# Maturing a nanobody against the Docking protein 3 PH domain, one substitution set at a time

The binder covers a face of the human Docking protein 3 PH domain built mostly from strands, with loops at its margins. This surface is rich in positive charge, has exposed strand backbone, and presents one prominent phenylalanine. The binder is a nanobody, a single antibody domain that reaches its target mainly through three loops, CDR1 to CDR3. Every structure and every effect described here was computed, not measured in an experiment.

Target, the PH domain: PIKDGILYQQHVKFGKKCWRKVWALLYAGGPSGVARLESWEVRDGGLGAAGDRSAGPGRRGERRVIRLADCVSVLPADGESCPRDTGAFLLTTTERSHLLAAQHRQAWMGPICQLAF

Starting nanobody: QVQLQESGGGLVQAGGSLKLSCTASGLTFSDYDMGWFRQIARKKREFVASIDAGSGRTNYLDSVKGRFIISRDDAKNTLYLQMNSLKPEDTAVYYCAADKGSWAVIGRKTPIYWGQGTQVTVSS

Residues are numbered sequentially along each chain. In the starting model, CDR3 does most of the work. The binder's W103 lies across the target's Q9, H11, R20, V22, E41 and R64, while binder S102, V105 and I106 pair backbone to backbone with target V12 and S97. Binder A97, D99 and I112 surround target F14. In CDR2, binder D52 forms salt bridges with target K13 and R20.

Each candidate below was built on the baseline, the best design so far.

## D33V, R57W, A97T

This candidate is expected to reduce affinity greatly, so the baseline stayed as it was. In the baseline, D33 (CDR1) packed against target K13 and F14, A97 (CDR3) touched F14, and R57 (CDR2) sat near the like-charged R20. The model placed none of the new side chains reliably. Removing a positive charge near R20 might have been thought helpful, so the contacts do not explain the result.

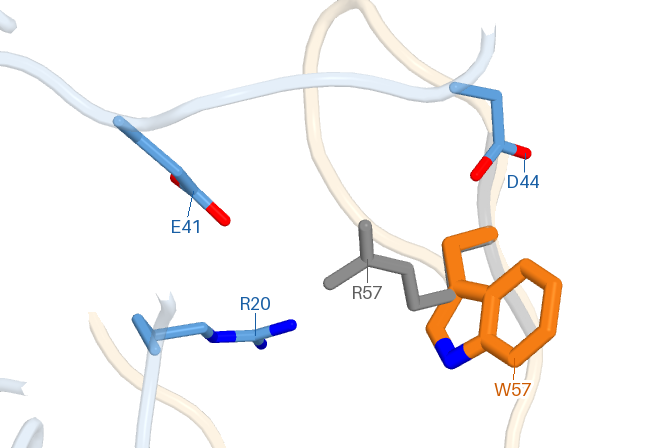
Close-up of R57W laid onto the baseline's pose, with the old side chain in gray, the new one in orange and target residues R20, E41 and D44 in blue. Each close-up shows one of several predicted models, with close polar atoms joined by dashes; the discussion ignores those that don't recur across predictions.

## D52E, A98I, S102L, A104N

A large loss of affinity is expected here too, and the baseline was kept. D52 held salt bridges with target K13 and R20, A104 packed on target R96, S102 bonded through its backbone to H11 and V12, and A98 only grazed F14. The replacements had no dependable placement. Glutamate keeps aspartate's charge but is longer, so its fit may have suffered; with four substitutions together, none can be singled out.

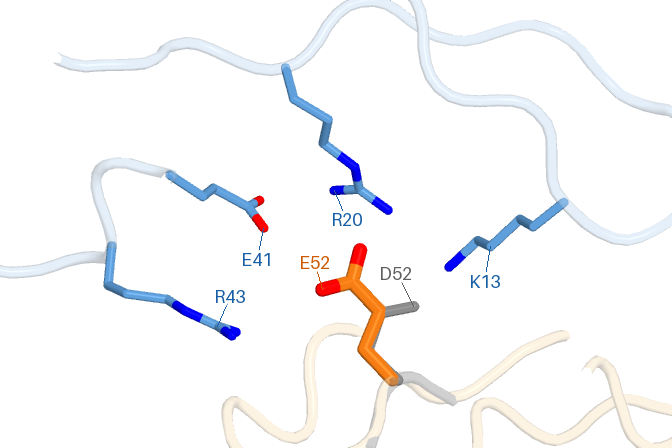
Close-up of D52E laid onto the baseline's pose, near target residues K13, R20, E41 and R43.

## S50G, A97L, G101R, S102R

Affinity is again expected to fall greatly, leaving the baseline unchanged. A97 rested on target F14, S102 made its backbone bonds to H11 and V12, and S50 (CDR2) and G101 (CDR3) made only slight contact, S50 with K13 and F14, G101 with H11, V12 and K13. No trustworthy arrangement emerged for the new residues. Two added arginines near K13 probably brought charge repulsion.

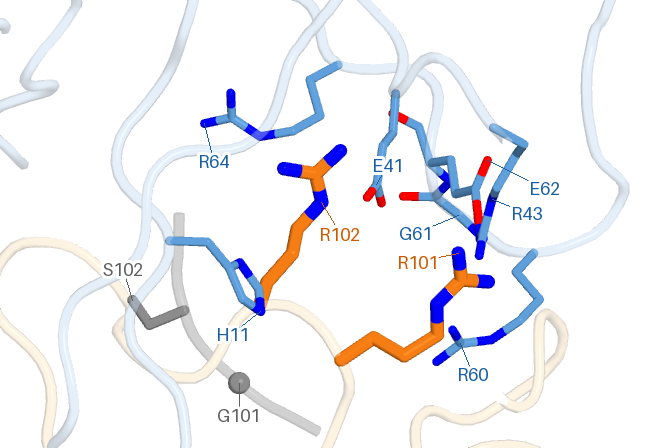
Close-up of S102R and G101R laid onto the baseline's pose, near target residues H11, E41, R43, R60, G61, E62 and R64.

## D31S, D33K

This pair is expected to reduce affinity greatly and was not carried forward. D31 (CDR1) had no steady contact with the target, whereas D33 lay against K13 and F14. The model was unsure where either new side chain would go. Lysine at 33 turns a negative charge facing target K13 into a positive one, so repulsion is a likely contributor.

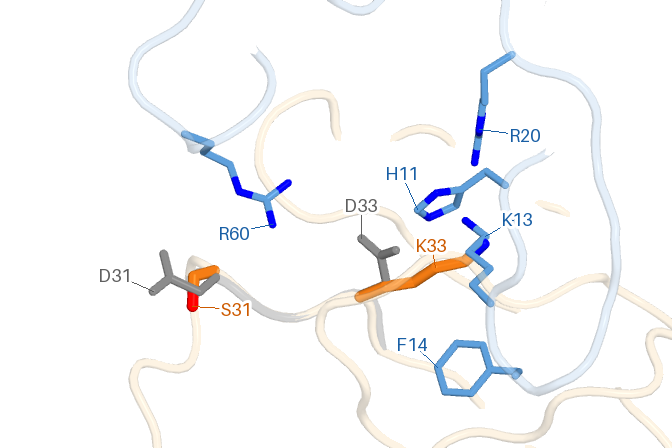
Close-up of D33K and D31S laid onto the baseline's pose, near target residues H11, K13, F14, R20 and R60.

## D99Y, S102I

The expected effect is a large reduction in affinity, and the baseline held. The side chain of D99 (CDR3) hydrogen-bonded to the backbone of target F14 and also packed on that residue; S102 contributed backbone bonds to H11 and V12. Neither replacement was modelled with confidence. Tyrosine is much bulkier than aspartate and uncharged, so it probably could not take over the same role beside F14.

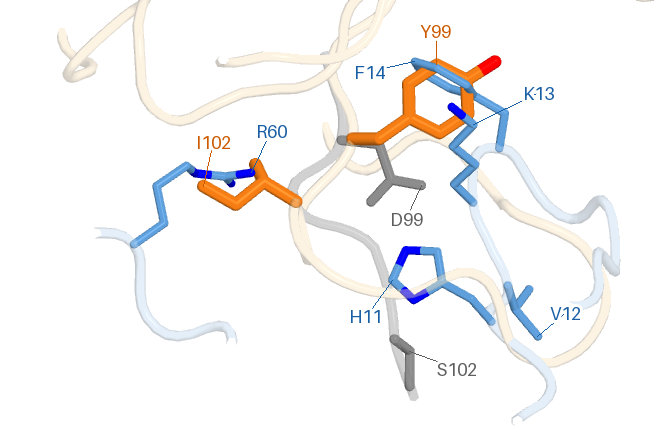
Close-up of S102I and D99Y laid onto the baseline's pose, near target residues H11, V12, K13, F14 and R60.

## S30K, D99F, I112T

This candidate, too, is expected to weaken binding greatly, and the baseline was retained. S30 (CDR1) had no steady target contact, but D99 and I112 (both CDR3) each met target F14. Where the new side chains would settle remained unclear. Phenylalanine's side chain cannot hydrogen-bond as D99's did, and threonine is less greasy than isoleucine against F14; either change may have hurt.

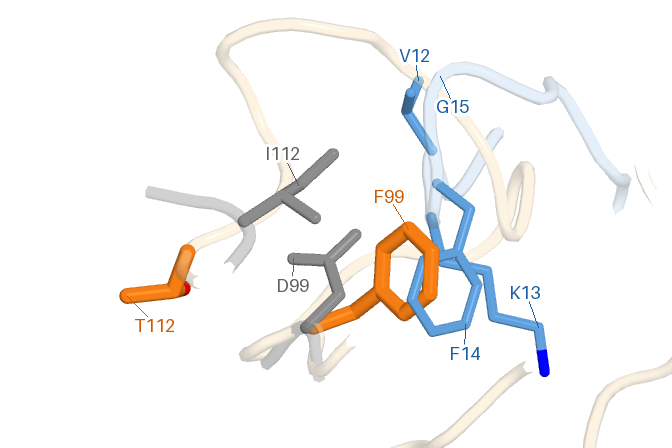
Close-up of D99F and I112T laid onto the baseline's pose, near target residues V12, K13, F14 and G15.

## D52L, G101A

Affinity is expected to drop greatly, and neither substitution was adopted. D52 had bridged target K13 and R20, while G101 made slight contact with H11, V12 and K13. The new contacts could not be read reliably. Leucine has no charge with which to answer two basic residues, which probably accounts for part of the loss.

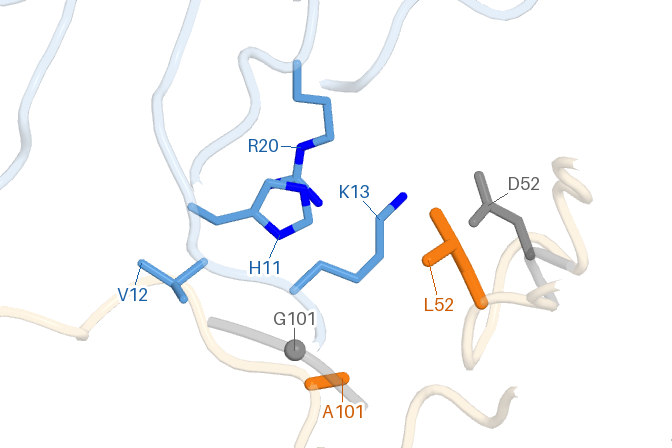
Close-up of D52L and G101A, near target residues H11, V12, K13 and R20.

## S50N, S102T

This candidate is expected to reduce affinity, though less severely than those before it, and the baseline remained. S50 lightly touched target K13 and F14, and S102 bonded to H11 and V12 through its backbone. The model gave no reliable view of either replacement. Because S102's listed bonds do not use its side chain, the contacts do not explain the loss.

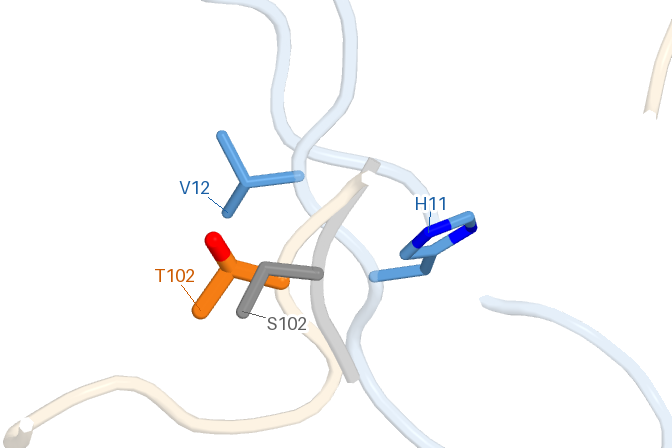
Close-up of S102T, near target residues H11 and V12.

## A98S, D99S, S102T

A great reduction in affinity is expected, so nothing was carried forward. A98 had only slight contact with target F14, D99 hydrogen-bonded to F14's backbone, and S102 paired with H11 and V12. The new positions were again uncertain. S102T recurs from the previous candidate in different company. Serine is shorter than aspartate and uncharged, so a weakened hold on F14 is plausible.

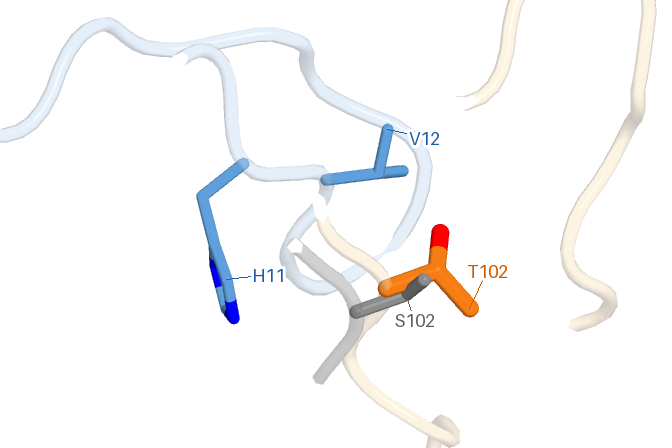
Close-up of S102T, here combined with A98S and D99S, near target residues H11 and V12.

## D31L, D33L, A98T

This set is expected to reduce affinity greatly, and the baseline stood. D31 had no steady contact, D33 packed on target K13 and F14, and A98 barely reached F14. No replacement settled into a dependable pose. Leucine could in principle still pack on F14, so the known contacts leave the size of the loss unexplained.

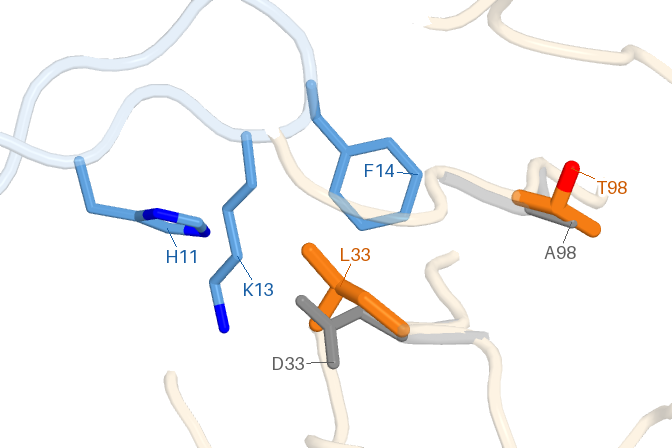
Close-up of D33L and A98T laid onto the baseline's pose, near target residues H11, K13 and F14.

## R57I, V105I

Here a plain reduction in affinity is expected, and the baseline was kept. This time the new contacts were readable. I105 (CDR3) preserved the backbone pairing with target S97 but moved its packing to L99, and neighboring I106 lost its packing on S97. I57 touched nothing steadily, although the change removed a like charge near R20. The poorer packing around S97 may be part of the reason.

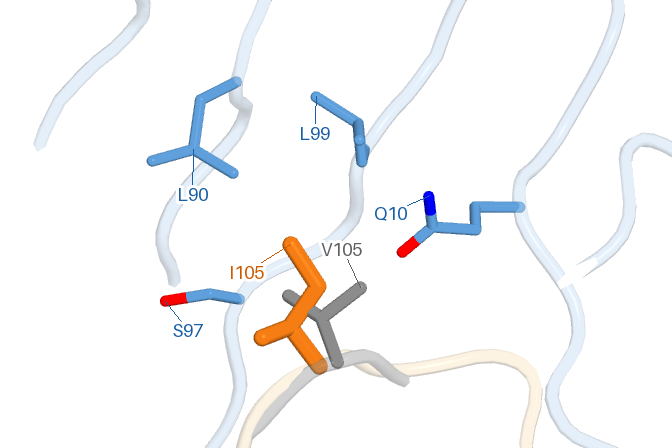
Close-up of V105I, near target residues Q10, L90, S97 and L99.

## D33V, I106T

This pair is expected to enhance affinity, and both substitutions entered the new baseline. V33 still packed on target K13 and F14. At 106, in CDR3, a backbone pairing with S97 gave way to a hydrogen bond from threonine's side chain to S97's backbone. Elsewhere, binder S55 gained a backbone bond to R60 and R57 packed on R20, while S102 lost its bond to H11. The wider CDR2 contact may have helped, but the two substitutions were not separated.

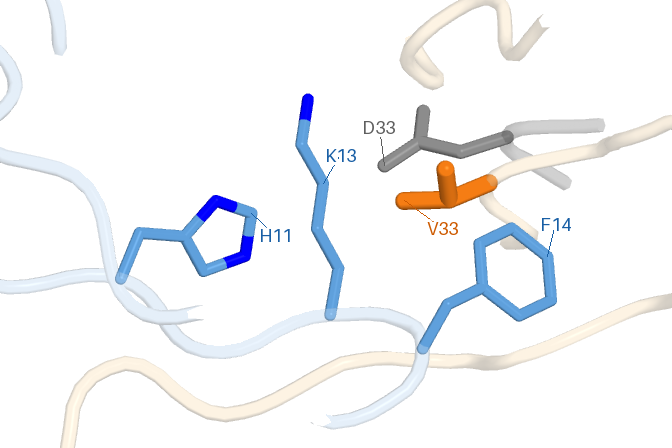
Close-up of D33V, near target residues H11, K13 and F14.

## V33D, R57I

A large reduction in affinity is expected, so V33 and R57 stayed in the baseline. D33 gained a salt bridge with target R20 but no longer packed on F14. R57 had come to bridge target E41 and D44, and I57 made no steady contact. Binder S55 also lost its hold on R60. Isoleucine cannot replace arginine's charge pairing, which probably outweighed the new bridge from D33.

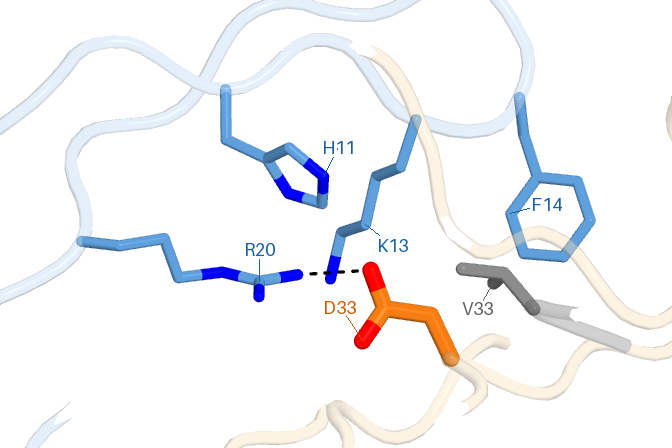
Close-up of V33D, near target residues H11, K13, F14 and R20.

## V33Y, S55G, A104D, R108Y

This candidate is expected to enhance affinity, and all four substitutions were carried forward. Y33 packed on target H11 and K13 instead of K13 and F14. D104 (CDR3) kept A104's packing on R96 and added a salt bridge to it, plus a side-chain hydrogen bond to S97's backbone. Y108 (CDR3) only grazed R96. There were costs: G55 lost the contacts with R60, and R57 its bridges to E41 and D44. Opposite charges at D104 and R96 are a likely benefit, though no single substitution was isolated.

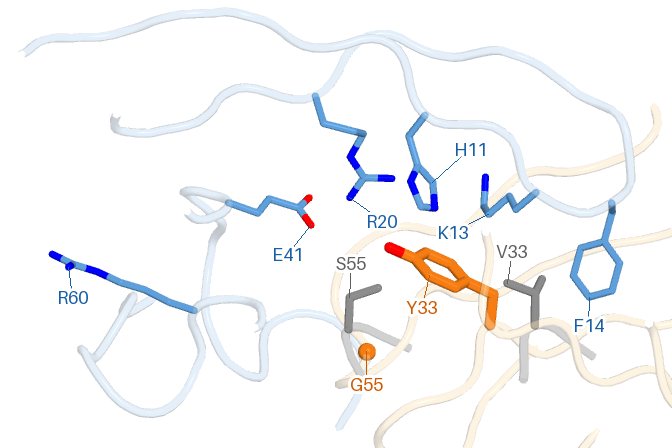
Close-up of V33Y and S55G, near target residues H11, K13, F14, R20, E41 and R60.

## G56N, D99G, D104G

Affinity is expected to fall greatly, and the baseline was unchanged. G56 (CDR2) had only brushed target D44, but D99 held F14 and D104 held R96 and S97. The model offered no firm placement for the new residues. Glycine has no side chain to make either aspartate's contacts, so losing both probably mattered.

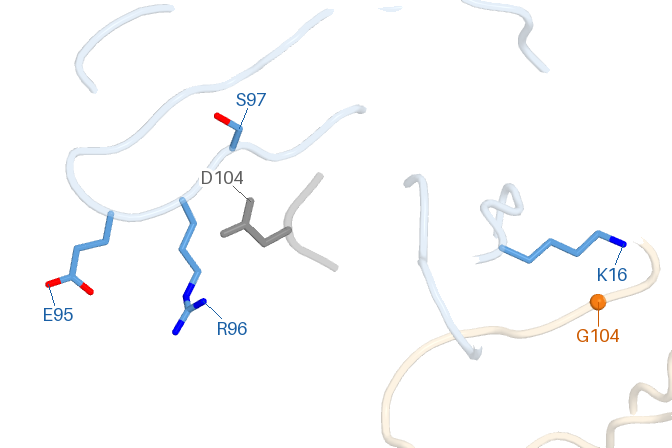
Close-up of D104G laid onto the baseline's pose, near target residues K16, E95, R96 and S97.

## D31T, V105T, P111K

This candidate is expected to enhance affinity, and its three substitutions joined the baseline. Positions 31 and 111 had no steady target contact before or after. V105 had packed on target Q10, S97 and L99 while pairing with S97's backbone; T105 instead hydrogen-bonded to Q10 and packed on Q10, H11, V12 and K17. Threonine's polarity probably suits this patch better, though T31 and K111 were not tested apart from it.

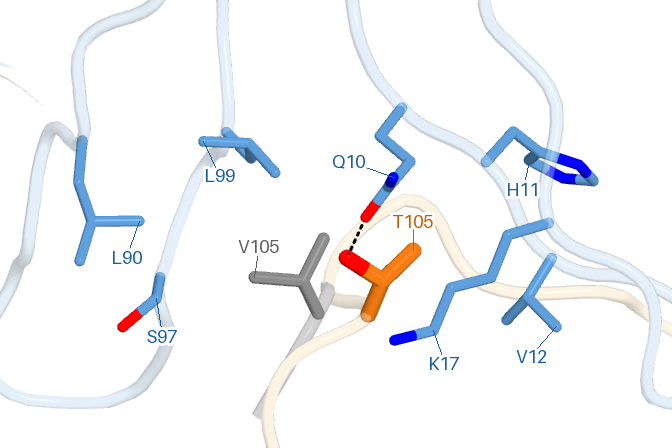
Close-up of V105T, near target residues Q10, H11, V12, K17, L90, S97 and L99.

## The overall best design

That last candidate is the overall best, and its affinity is expected to be greatly enhanced over the starting nanobody. It combines D31T, D33Y, S55G, A104D, V105T, I106T, R108Y and P111K.

Final nanobody: QVQLQESGGGLVQAGGSLKLSCTASGLTFSTYYMGWFRQIARKKREFVASIDAGGGRTNYLDSVKGRFIISRDDAKNTLYLQMNSLKPEDTAVYYCAADKGSWDTTGYKTKIYWGQGTQVTVSS

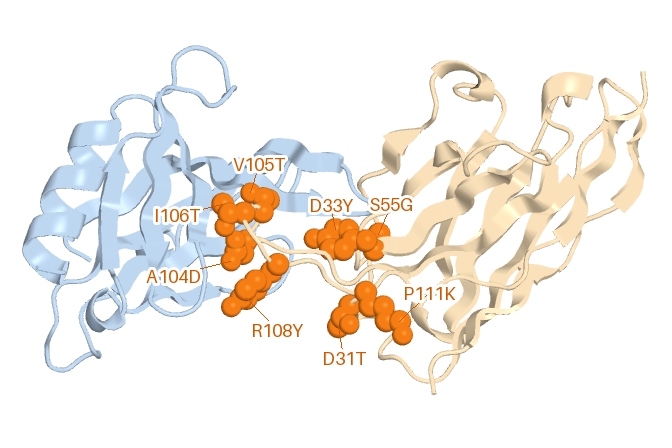
The whole final complex, with the target in pale blue, the binder in pale orange and the side chains that differ from the start as orange spheres.

## What this target wants from a binder

The predictions favor a CDR3 that pairs with exposed strand backbone and lays an aromatic residue, W103, across the strands. W103 was never varied, so its importance is inferred from its contacts alone. S102 also bonds through its backbone; every replacement tried there came with a predicted loss, always in company.

Around target F14, the predictions favor a short acid at 99 and small or greasy neighbors at 97 and 112. Tyrosine, phenylalanine, serine and glycine at 99 all appeared in losing candidates. For the basic surface, they favor aspartate at 52, facing R20, and at 104, beside R96. Arginine at 57 is also worth keeping: it lies near R20 but can pair with E41, and tryptophan and isoleucine there both accompanied losses.

Position 33 accepted valine and then tyrosine in improving candidates, yet valine also appeared in a losing one, so its context matters. Threonine at 105 and 106 looks favorable beside Q10 and S97. The main things to avoid are extra positive charge facing K13 and the loss of the acids at 52, 99 and 104. Because most substitutions were tested in groups, these are leads to test singly, not settled rules.